# A minibinder against the polyisoprenoid-binding protein of Silvanigrella

The starting design is a 63-residue minibinder that lays an opening loop and two helices against a polyisoprenoid-binding protein from Silvanigrella.

Target sequence: MNMLNVLKATVLSISIFSFISINADIIKETEYQLNKTESEIKFKIKNFGLLTVEGKFEEFSGSIKIANDFEKSQVNANVNISSINTENKSRDEHLRSKDFFETAKYPIMIFKSTNIKGNVENFKMEGDLTIKGITKKVTFDCNSSATNAKDDTSKQTEIFNAETSINRKDFSIENGATIGDEVKIYLKIKPEK

Starting design: DYSNYFKGYTPGEKEKLKALDRDDLREVEAMYDRAVAAGNPKDAELIRRLRKARADIRSLIAQ

Structure prediction before any mutation:
């Protein structure tokens, strides 16, 4: 390669690099962690068409990236399914078994957001939910709780609430003739830096 | 129809499921008693569903 061709390649690389740098300055993100200390993952399901069974998953982790363009934000979460707690040890053991979650083979539930529409106070979060190795698109209806700003020097971190419904049979959780198909999912998320 | 509810379970597994059904029966009976005592005409359908659930759970436990 002669010196002129090397110079042309260098100029092209500089132009591409400058273009990439300009685009990178458009998007800024703040990353938060997702943990169990101040957050809650709950579910509700009906038994016999009228009894509400409520449970939570007590072990989970993930990241929340909030962009300056809010719709470019990203959420990733992993839930340890064995941490299920319905306040009944025998029911929890049954939920971990082959009849339901089969945690020996599928220990982790995964959520990865794919599309966020709206603003920080009210938005829809679409993403891929994986349970028992089966991935389905779900949409959460999300809002932030108004922060309890005490004065102009102490802004409390926001709490995000989200809810959705899924059909458990879409994830091959089919046992339990008395248990309804609809699972209501409720998230209370306080992001941590 | 719940006649196959325990199909494929061992006797030990069946008794564990019945223990859960007994827990559910206690809750349904409490809900039924409260709804009847309240006497709210809007609860007529709830009371019918509670009565059916009570009968169904008793039938499961009796298997």
């Amino acid at each position: 390669m002669n010196m002129l061709n090397v110079l042309k390649a260098t100029v092209l690389s500089i132009s591409i690099f400058s273009f990439i740098s300009i685009n990178a300055d458009i998007i800024k993100e703040t990353e938060y962690q997702l943990n169990k200390t101040e957050s809650e993952i709950k579910f509700k399901i009906k038994n016999f068409g009228l009894l509400t069974v409520e449970g939570k998953f007590e072990e989970f982790s993930g990241s929340i990236k909030i962009a300056n363009d809010f719709e470019k934000s990203q959420v990733n979460a992993n839930v340890n399914i064995s941490s299920i707690n319905t306040e009944n040890k025998s029911r929890d053991e049954h939920l971990r078994s082959k009849d339901f979650f089969e945690t020996a083979k599928y220990p982790i539930m995964i959520f990865k957001s794919t599309n966020i529409k709206g603003n920080v106070e009210n938005f829809k979060m679409e993403g891929d939910l994986t349970i028992k190795g089966i991935t389905k698109k779900v949409t959460f209806d999300c809002n932030s709780s108004a922060t309890n700003a005490k004065d102009d020097t102490s802004k409390q971190t926001e709490i995000f609430n989200a809810e959705t419904s899924i059909n458990r049979k879409d994830f091959s959780i089919e046992n339990g003739a008395t248990i309804g198909d609809e699972v209501k999912i409720y998230l209370k998320i306080k992001p941590e830096k | 129809d719940y006649s196959n509810y325990f199909k494929g379970y061992t006797p030990g597994e069946k008794e564990k499921l019945k223990a859960l059904d007994r827990d559910d029966l206690r809750e349904v009976e409490a809900m039924y008693d409260r709804a009847v005592a309240a006497g709210n005409p809007k609860d007529a359908e709830l009371i019918r569903r509670l009565r059916k659930a009570r009968a169904d759970i008793r039938s499961l436990i009796a298997q």

From the binder's loop, Y2 rests on target A177 and T178, Y5 on target T178, and Y9 hydrogen-bonds to target D99. In the first helix, L17 and L20 lie against the target's helical S90, R91 and H94, while D23 and D24 hydrogen-bond to target N88 and N47, respectively. Both helices meet the largely hydrophobic target stretch from F48 to L51.

All structures here, and all gains, losses and ties, are computed rather than measured. Each trial alters the running best, initially the starting design, and is judged against it.

## Y to N at position 5, Y to E at position 9

Binder Y5 touches target T178, and binder Y9 hydrogen-bonds to target D99. Swapping them for asparagine and glutamate gives a poorer predicted binder. No reliable pose emerges, though repulsion between E9 and the acidic D99 is a plausible contributor.

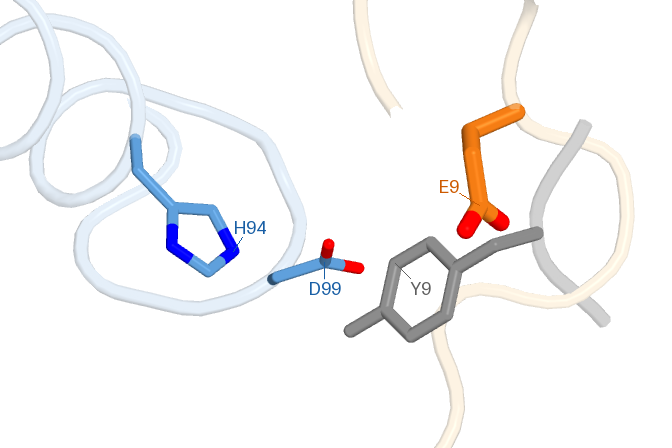
Y to E at position 9 near target H94 and D99, with the old side chain gray, the new one orange and target residues blue. The close-ups each come from a single predicted structure, whose polar contacts are dashed; some don't hold up in repeat predictions, and the text doesn't count them.

## Y to R at position 2, V to L at position 28

Arginine replaces the tyrosine on target A177 and T178, and leucine the valine on target L51. The variant is predicted to bind far more weakly. Its placement is uncertain; losing the ring may be costly, but the swaps are not separated.

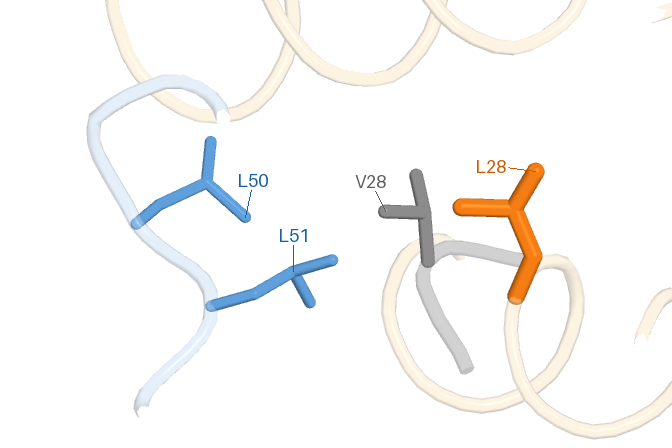
V to L at position 28, overlaid on the earlier design's pose, with target L50 and L51.

## Y to R at position 5, I to M at position 57

Binder Y5 lies on target T178, and binder I57 on target F48. The swaps are predicted to be harmless, but bring no clear gain and are not kept. R5 and M57 hold the same partners, perhaps because their long chains supply similar packing surface. Binder Y2 also reaches F48, and binder D24 gains a salt bridge to target R91.

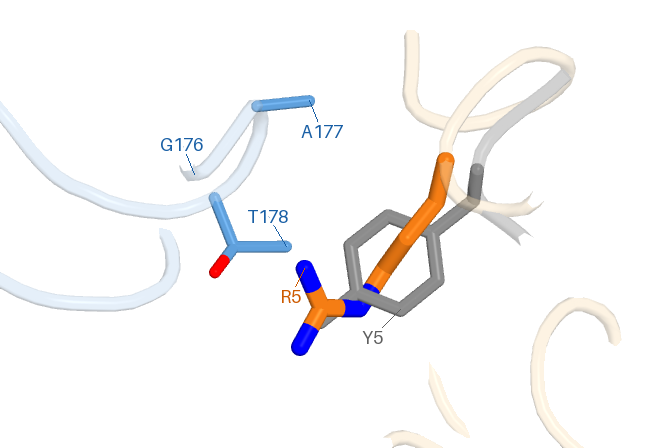
Y to R at position 5, beside target G176, A177 and T178.

## Y to N at position 2, L to I at position 50

Binder Y2 covers target A177 and T178, while the binder's L50 meets the target's own L50. This pair is predicted to impair binding severely. No dependable pose shows why, although asparagine offers less surface than a ring and isoleucine branches differently from leucine.

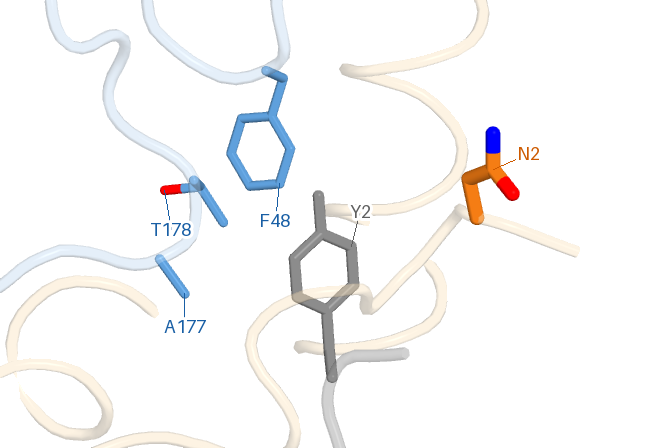
Y to N at position 2, overlaid on the earlier design's pose, with target F48, A177 and T178.

## Y to F at position 5, D to I at position 24

Binder Y5 contacts target T178; binder D24 hydrogen-bonds to target N47 and leans on F48 and L51. The result is a much poorer predicted binder, with unresolved contacts. An isoleucine side chain cannot hydrogen-bond to N47, which may matter more than the hydroxyl lost at position 5.

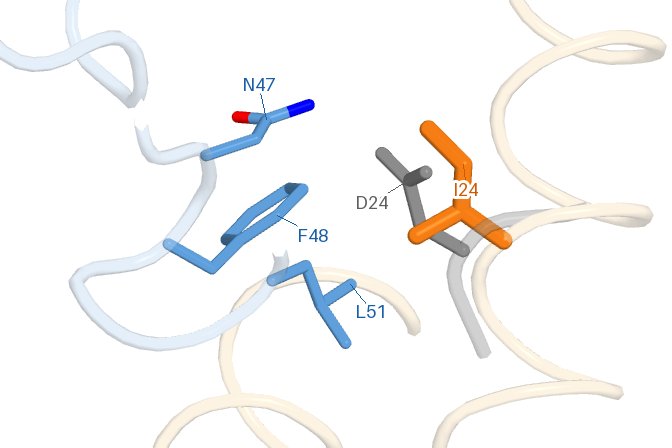
D to I at position 24, among target N47, F48 and L51.

## Y to L at position 5, E to F at position 27

Leucine takes over from the tyrosine on target T178, and phenylalanine from the glutamate on target L51. Together they are predicted to be very harmful. The binder cannot be placed reliably, so a poor fit for the new ring is only a guess.

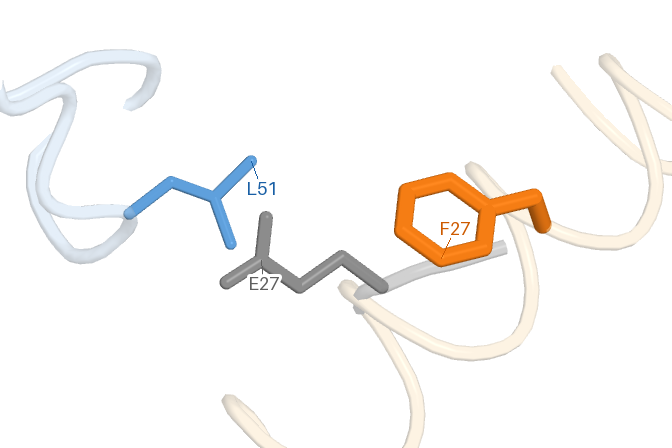
E to F at position 27, overlaid on the earlier design's pose, with target L51.

## Y to F at position 9, K to L at position 16

Binder Y9 hydrogen-bonds to target D99, and binder K16 grazes target E93. With both swapped, the design is predicted to bind much more weakly. No trustworthy pose results, but each swap removes a polar group near a target carboxylate, possibly leaving it without a partner.

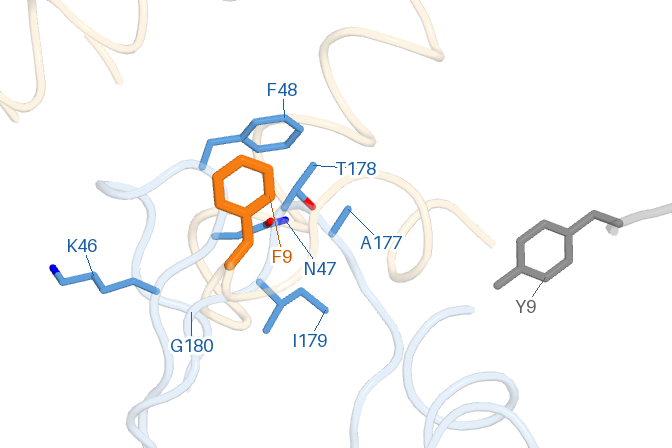
Y to F at position 9, overlaid on the earlier design's pose, with target residues including N47, F48, A177 and T178.

## G to E at position 12, R to K at position 48

Neither G12 nor R48 of the binder has a lasting contact with the target. Predicted binding is essentially unchanged, and the starting design stays. The new side chains also make no persistent contact, which probably explains the tolerance.

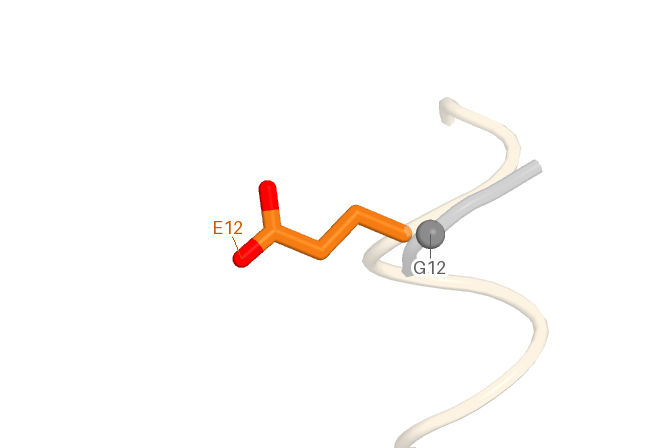
G to E at position 12, with no target residue near enough to draw.

## L to H at position 17, I to Y at position 57

Binder L17 sits against target H94, and binder I57 against target F48. Histidine and tyrosine here make a far poorer predicted binder. The pose is uncertain; added polarity at 17 or added bulk at 57 could be responsible.

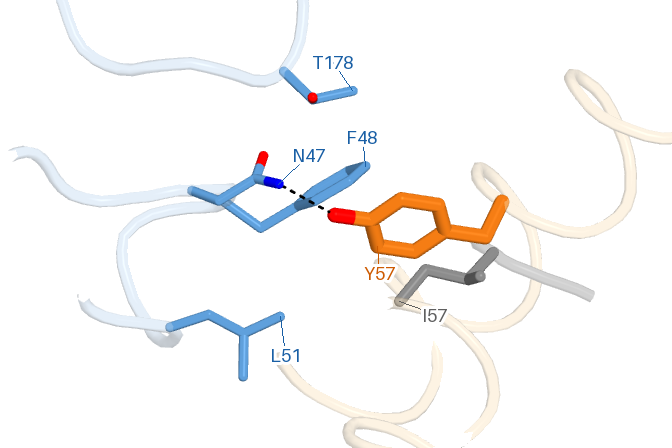
I to Y at position 57, with target N47, F48, L51 and T178.

## L to I at position 50, I to N at position 57

These residues of the binder's second helix touch target L50 and F48, respectively. The swaps are predicted to impair binding greatly, and leave no credible pose. A polar amide may suit F48 badly, though isoleucine at 50, also present in an earlier large loss, is another suspect.

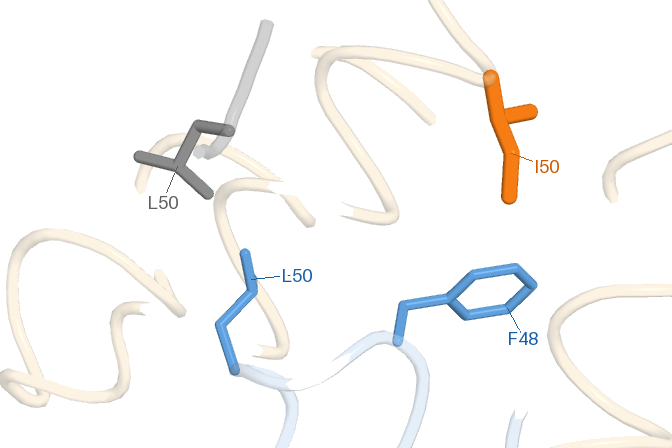
L to I at binder position 50, overlaid on the earlier design's pose, with target F48 and L50.

## Y to K at position 5, M to F at position 31

Binder Y5 rests on target T178, while binder M31 only brushes target L51. This variant is predicted to bind far more weakly. Its contacts are unresolved. Since a positive residue at 5 is tolerated in an earlier pairing, suspicion leans toward the rigid ring at 31.

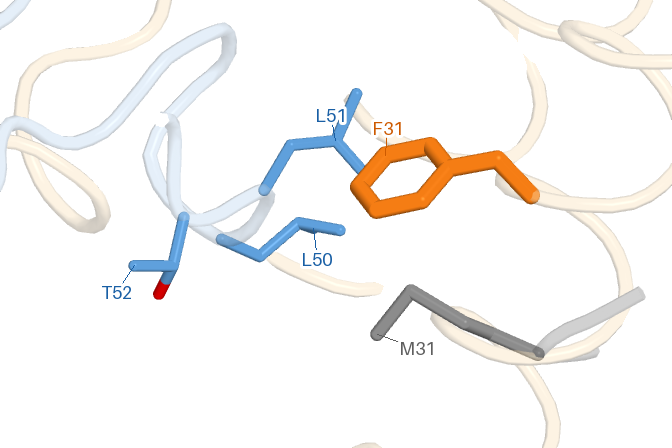
M to F at position 31, overlaid on the earlier design's pose, with target L50, L51 and T52.

## Y to K at position 9, D to L at position 21

Binder Y9 hydrogen-bonds to target D99, and binder D21 scarcely reaches target F48. The swaps are predicted to improve binding, and both enter the running best. K9 forms a salt bridge with D99, and L21 settles against F48. Either could drive the gain, since one pairs opposite charges and the other replaces a carboxylate with hydrocarbon beside an aromatic ring.

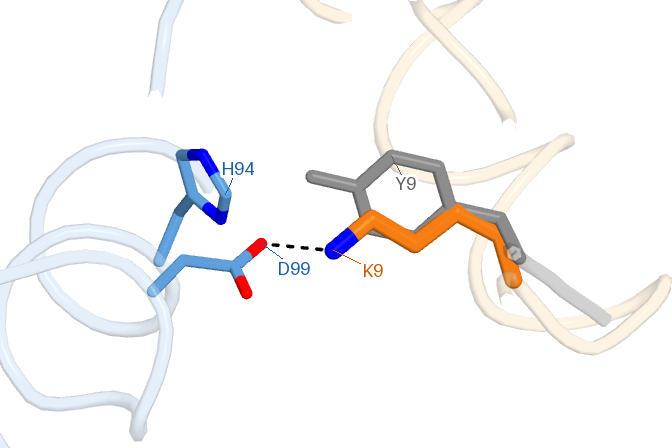
Y to K at position 9, with target H94 and D99.

## Y to T at position 2, E to F at position 27

In the running best, Y2 spans target F48, A177 and T178, and E27 touches target L51. Threonine and phenylalanine are predicted to be very harmful here. T2 merely skims T178, and F27 finds no stable partner, so lost packing at either site is a likely cause.

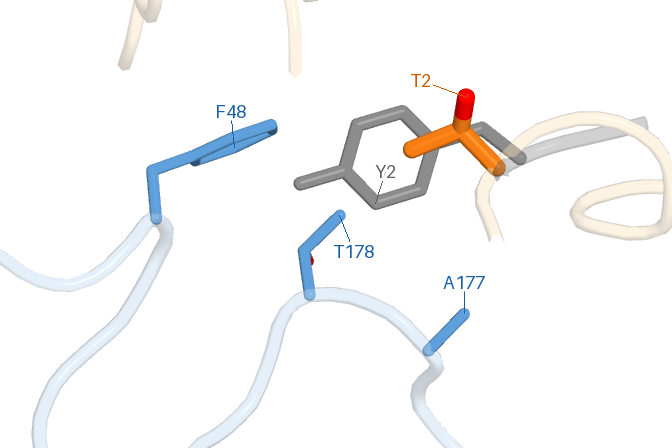
Y to T at position 2, with target F48, A177 and T178.

## L to F at position 21, E to Q at position 27

Binder L21 contacts target F48, and binder E27 target L51. The variant is predicted to bind more tightly and becomes the running best. F21 touches both F48 and target T178, whereas Q27 hardly meets L51. A ring bridging two target loops seems the likelier source of the gain, although removing the charge at 27 may contribute.

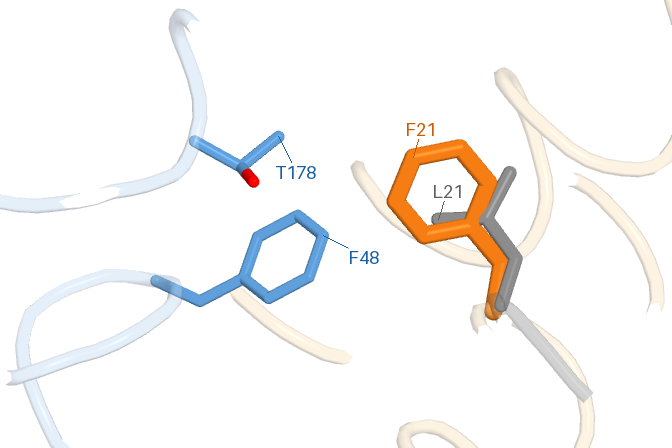
L to F at position 21, with target F48 and T178.

## Y to L at position 2, F to L at position 21

Both binder rings touch target F48 and T178, and Y2 also covers target A177. Replacing them with leucines yields a poorer predicted binder. L2 only grazes T178, L21 keeps F48 alone, and binder Y5 loses a contact with A177. The leucines apparently lack the reach of the rings.

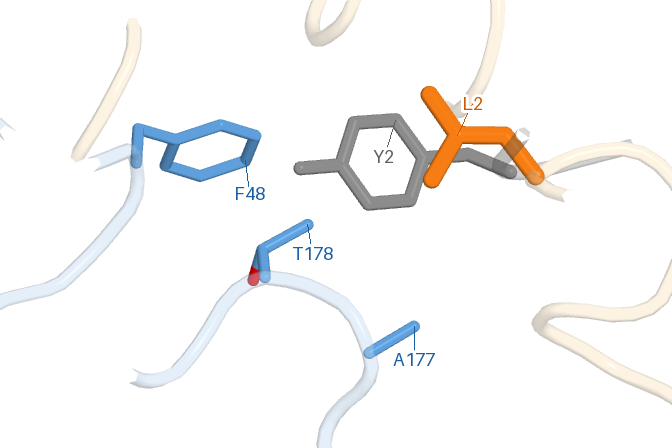
Y to L at position 2, with target F48, A177 and T178.

## A to R at position 37, R to E at position 51

Binder A37 and R51 have no regular target partners. The swaps are predicted to be neutral and are not carried forward. Neither new residue engages the target consistently. Elsewhere, binder K16 gains a salt bridge to target E93 and binder Q27 meets target L51, so added contacts need not bring a predicted benefit.

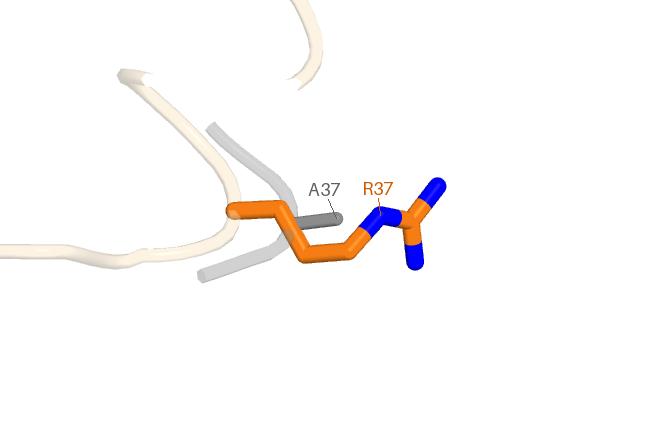
A to R at position 37, with no target residue close enough to show.

## L to K at position 20, L to F at position 50

Binder L20 lies across target S90 and R91, and binder L50 against target L50. The swaps are predicted to impair binding sharply. K20 retains only R91, while F50 keeps its partner. Binder Y5 loses target T178, although binder K16 gains a salt bridge to target E93. Like charges meeting at R91 may explain the loss, as may extra bulk at 50.

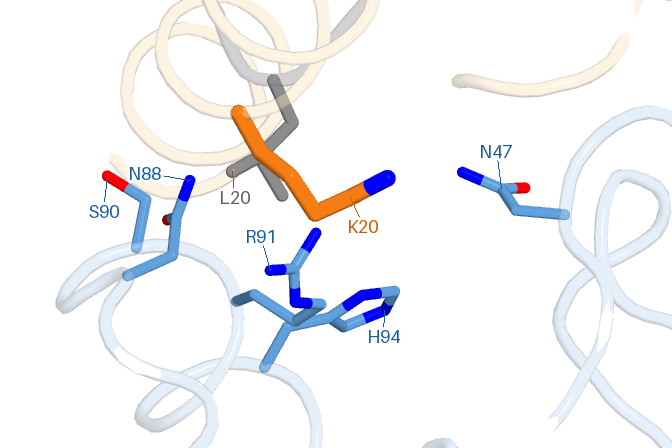
L to K at position 20, with target residues including S90, R91 and H94.

## V to L at position 28, I to A at position 57

Binder V28 touches target L51, and binder I57 target F48. Enlarging one and shrinking the other gives a better predicted binder, and both swaps are kept. L28 reaches target F48, L50 and L51, while A57 still meets F48. Binder Q27 gains target L51, though binder Y2 loses F48 and Y5 loses target T178.

Leucine at 28 also features in the earlier large loss alongside arginine at 2. That arginine may have been at fault, or leucine may need its present surroundings, such as room left by alanine.

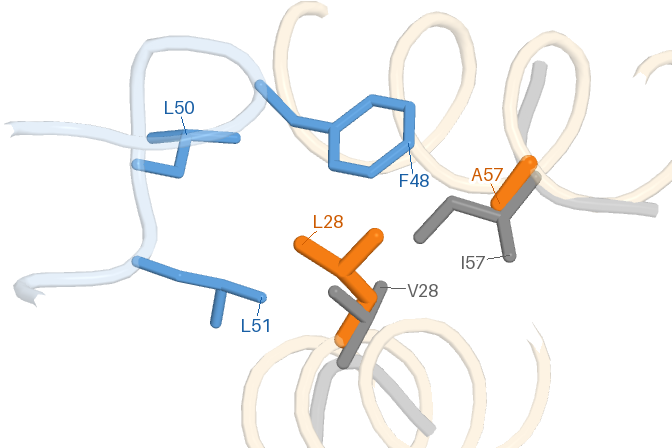
V to L at position 28 and I to A at position 57, with target F48, L50 and L51.

## The final design and what the target wants

The overall best is a far better predicted binder than the start and has a confidently modelled interface. It carries K9, F21, Q27, L28 and A57.

Final design: DYSNYFKGKTPGEKEKLKALFRDDLRQLEAMYDRAVAAGNPKDAELIRRLRKARADARSLIAQ

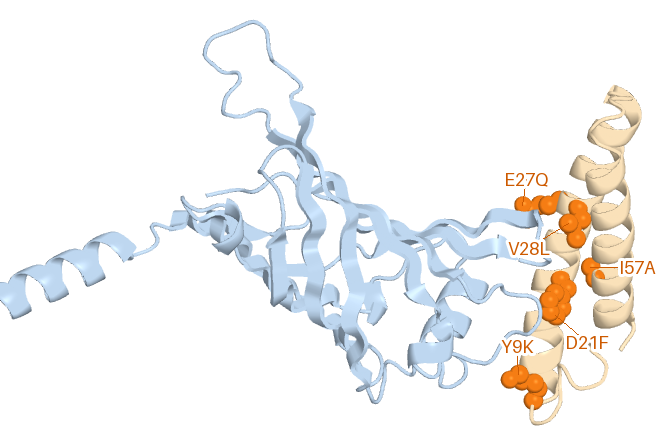
The whole final complex, with the target pale blue, the binder pale orange and side chains that differ from the start as orange spheres.

The predictions favor fitted hydrophobic cover for target F48, L50 and L51. The binder supplies it with an aromatic ring at 21 and leucines at 28, 50 and 60, with alanine sufficient at 57 in that company. They also favor tyrosine at binder position 2 against target A177 and T178, and leucines at 17 and 20 against target H94, S90 and R91.

Among polar contacts, the favored arrangement has lysine at binder position 9 facing target D99, and retains the hydrogen bonds from binder D24 to target N47 and from binder R49 to the backbone of target G49.

Because the swaps come in pairs, cautions about single positions are inferences. The predictions argue against losing the binder's ring at 2, an acidic or nonpolar residue at 9, histidine at 17, a positive charge at 20, a nonpolar residue at 24, isoleucine at 50 and asparagine at 57. They also disfavor aromatic rings at 27, 31, 50 and 57: on this target, a larger hydrophobic side chain appears to help only where its shape fits.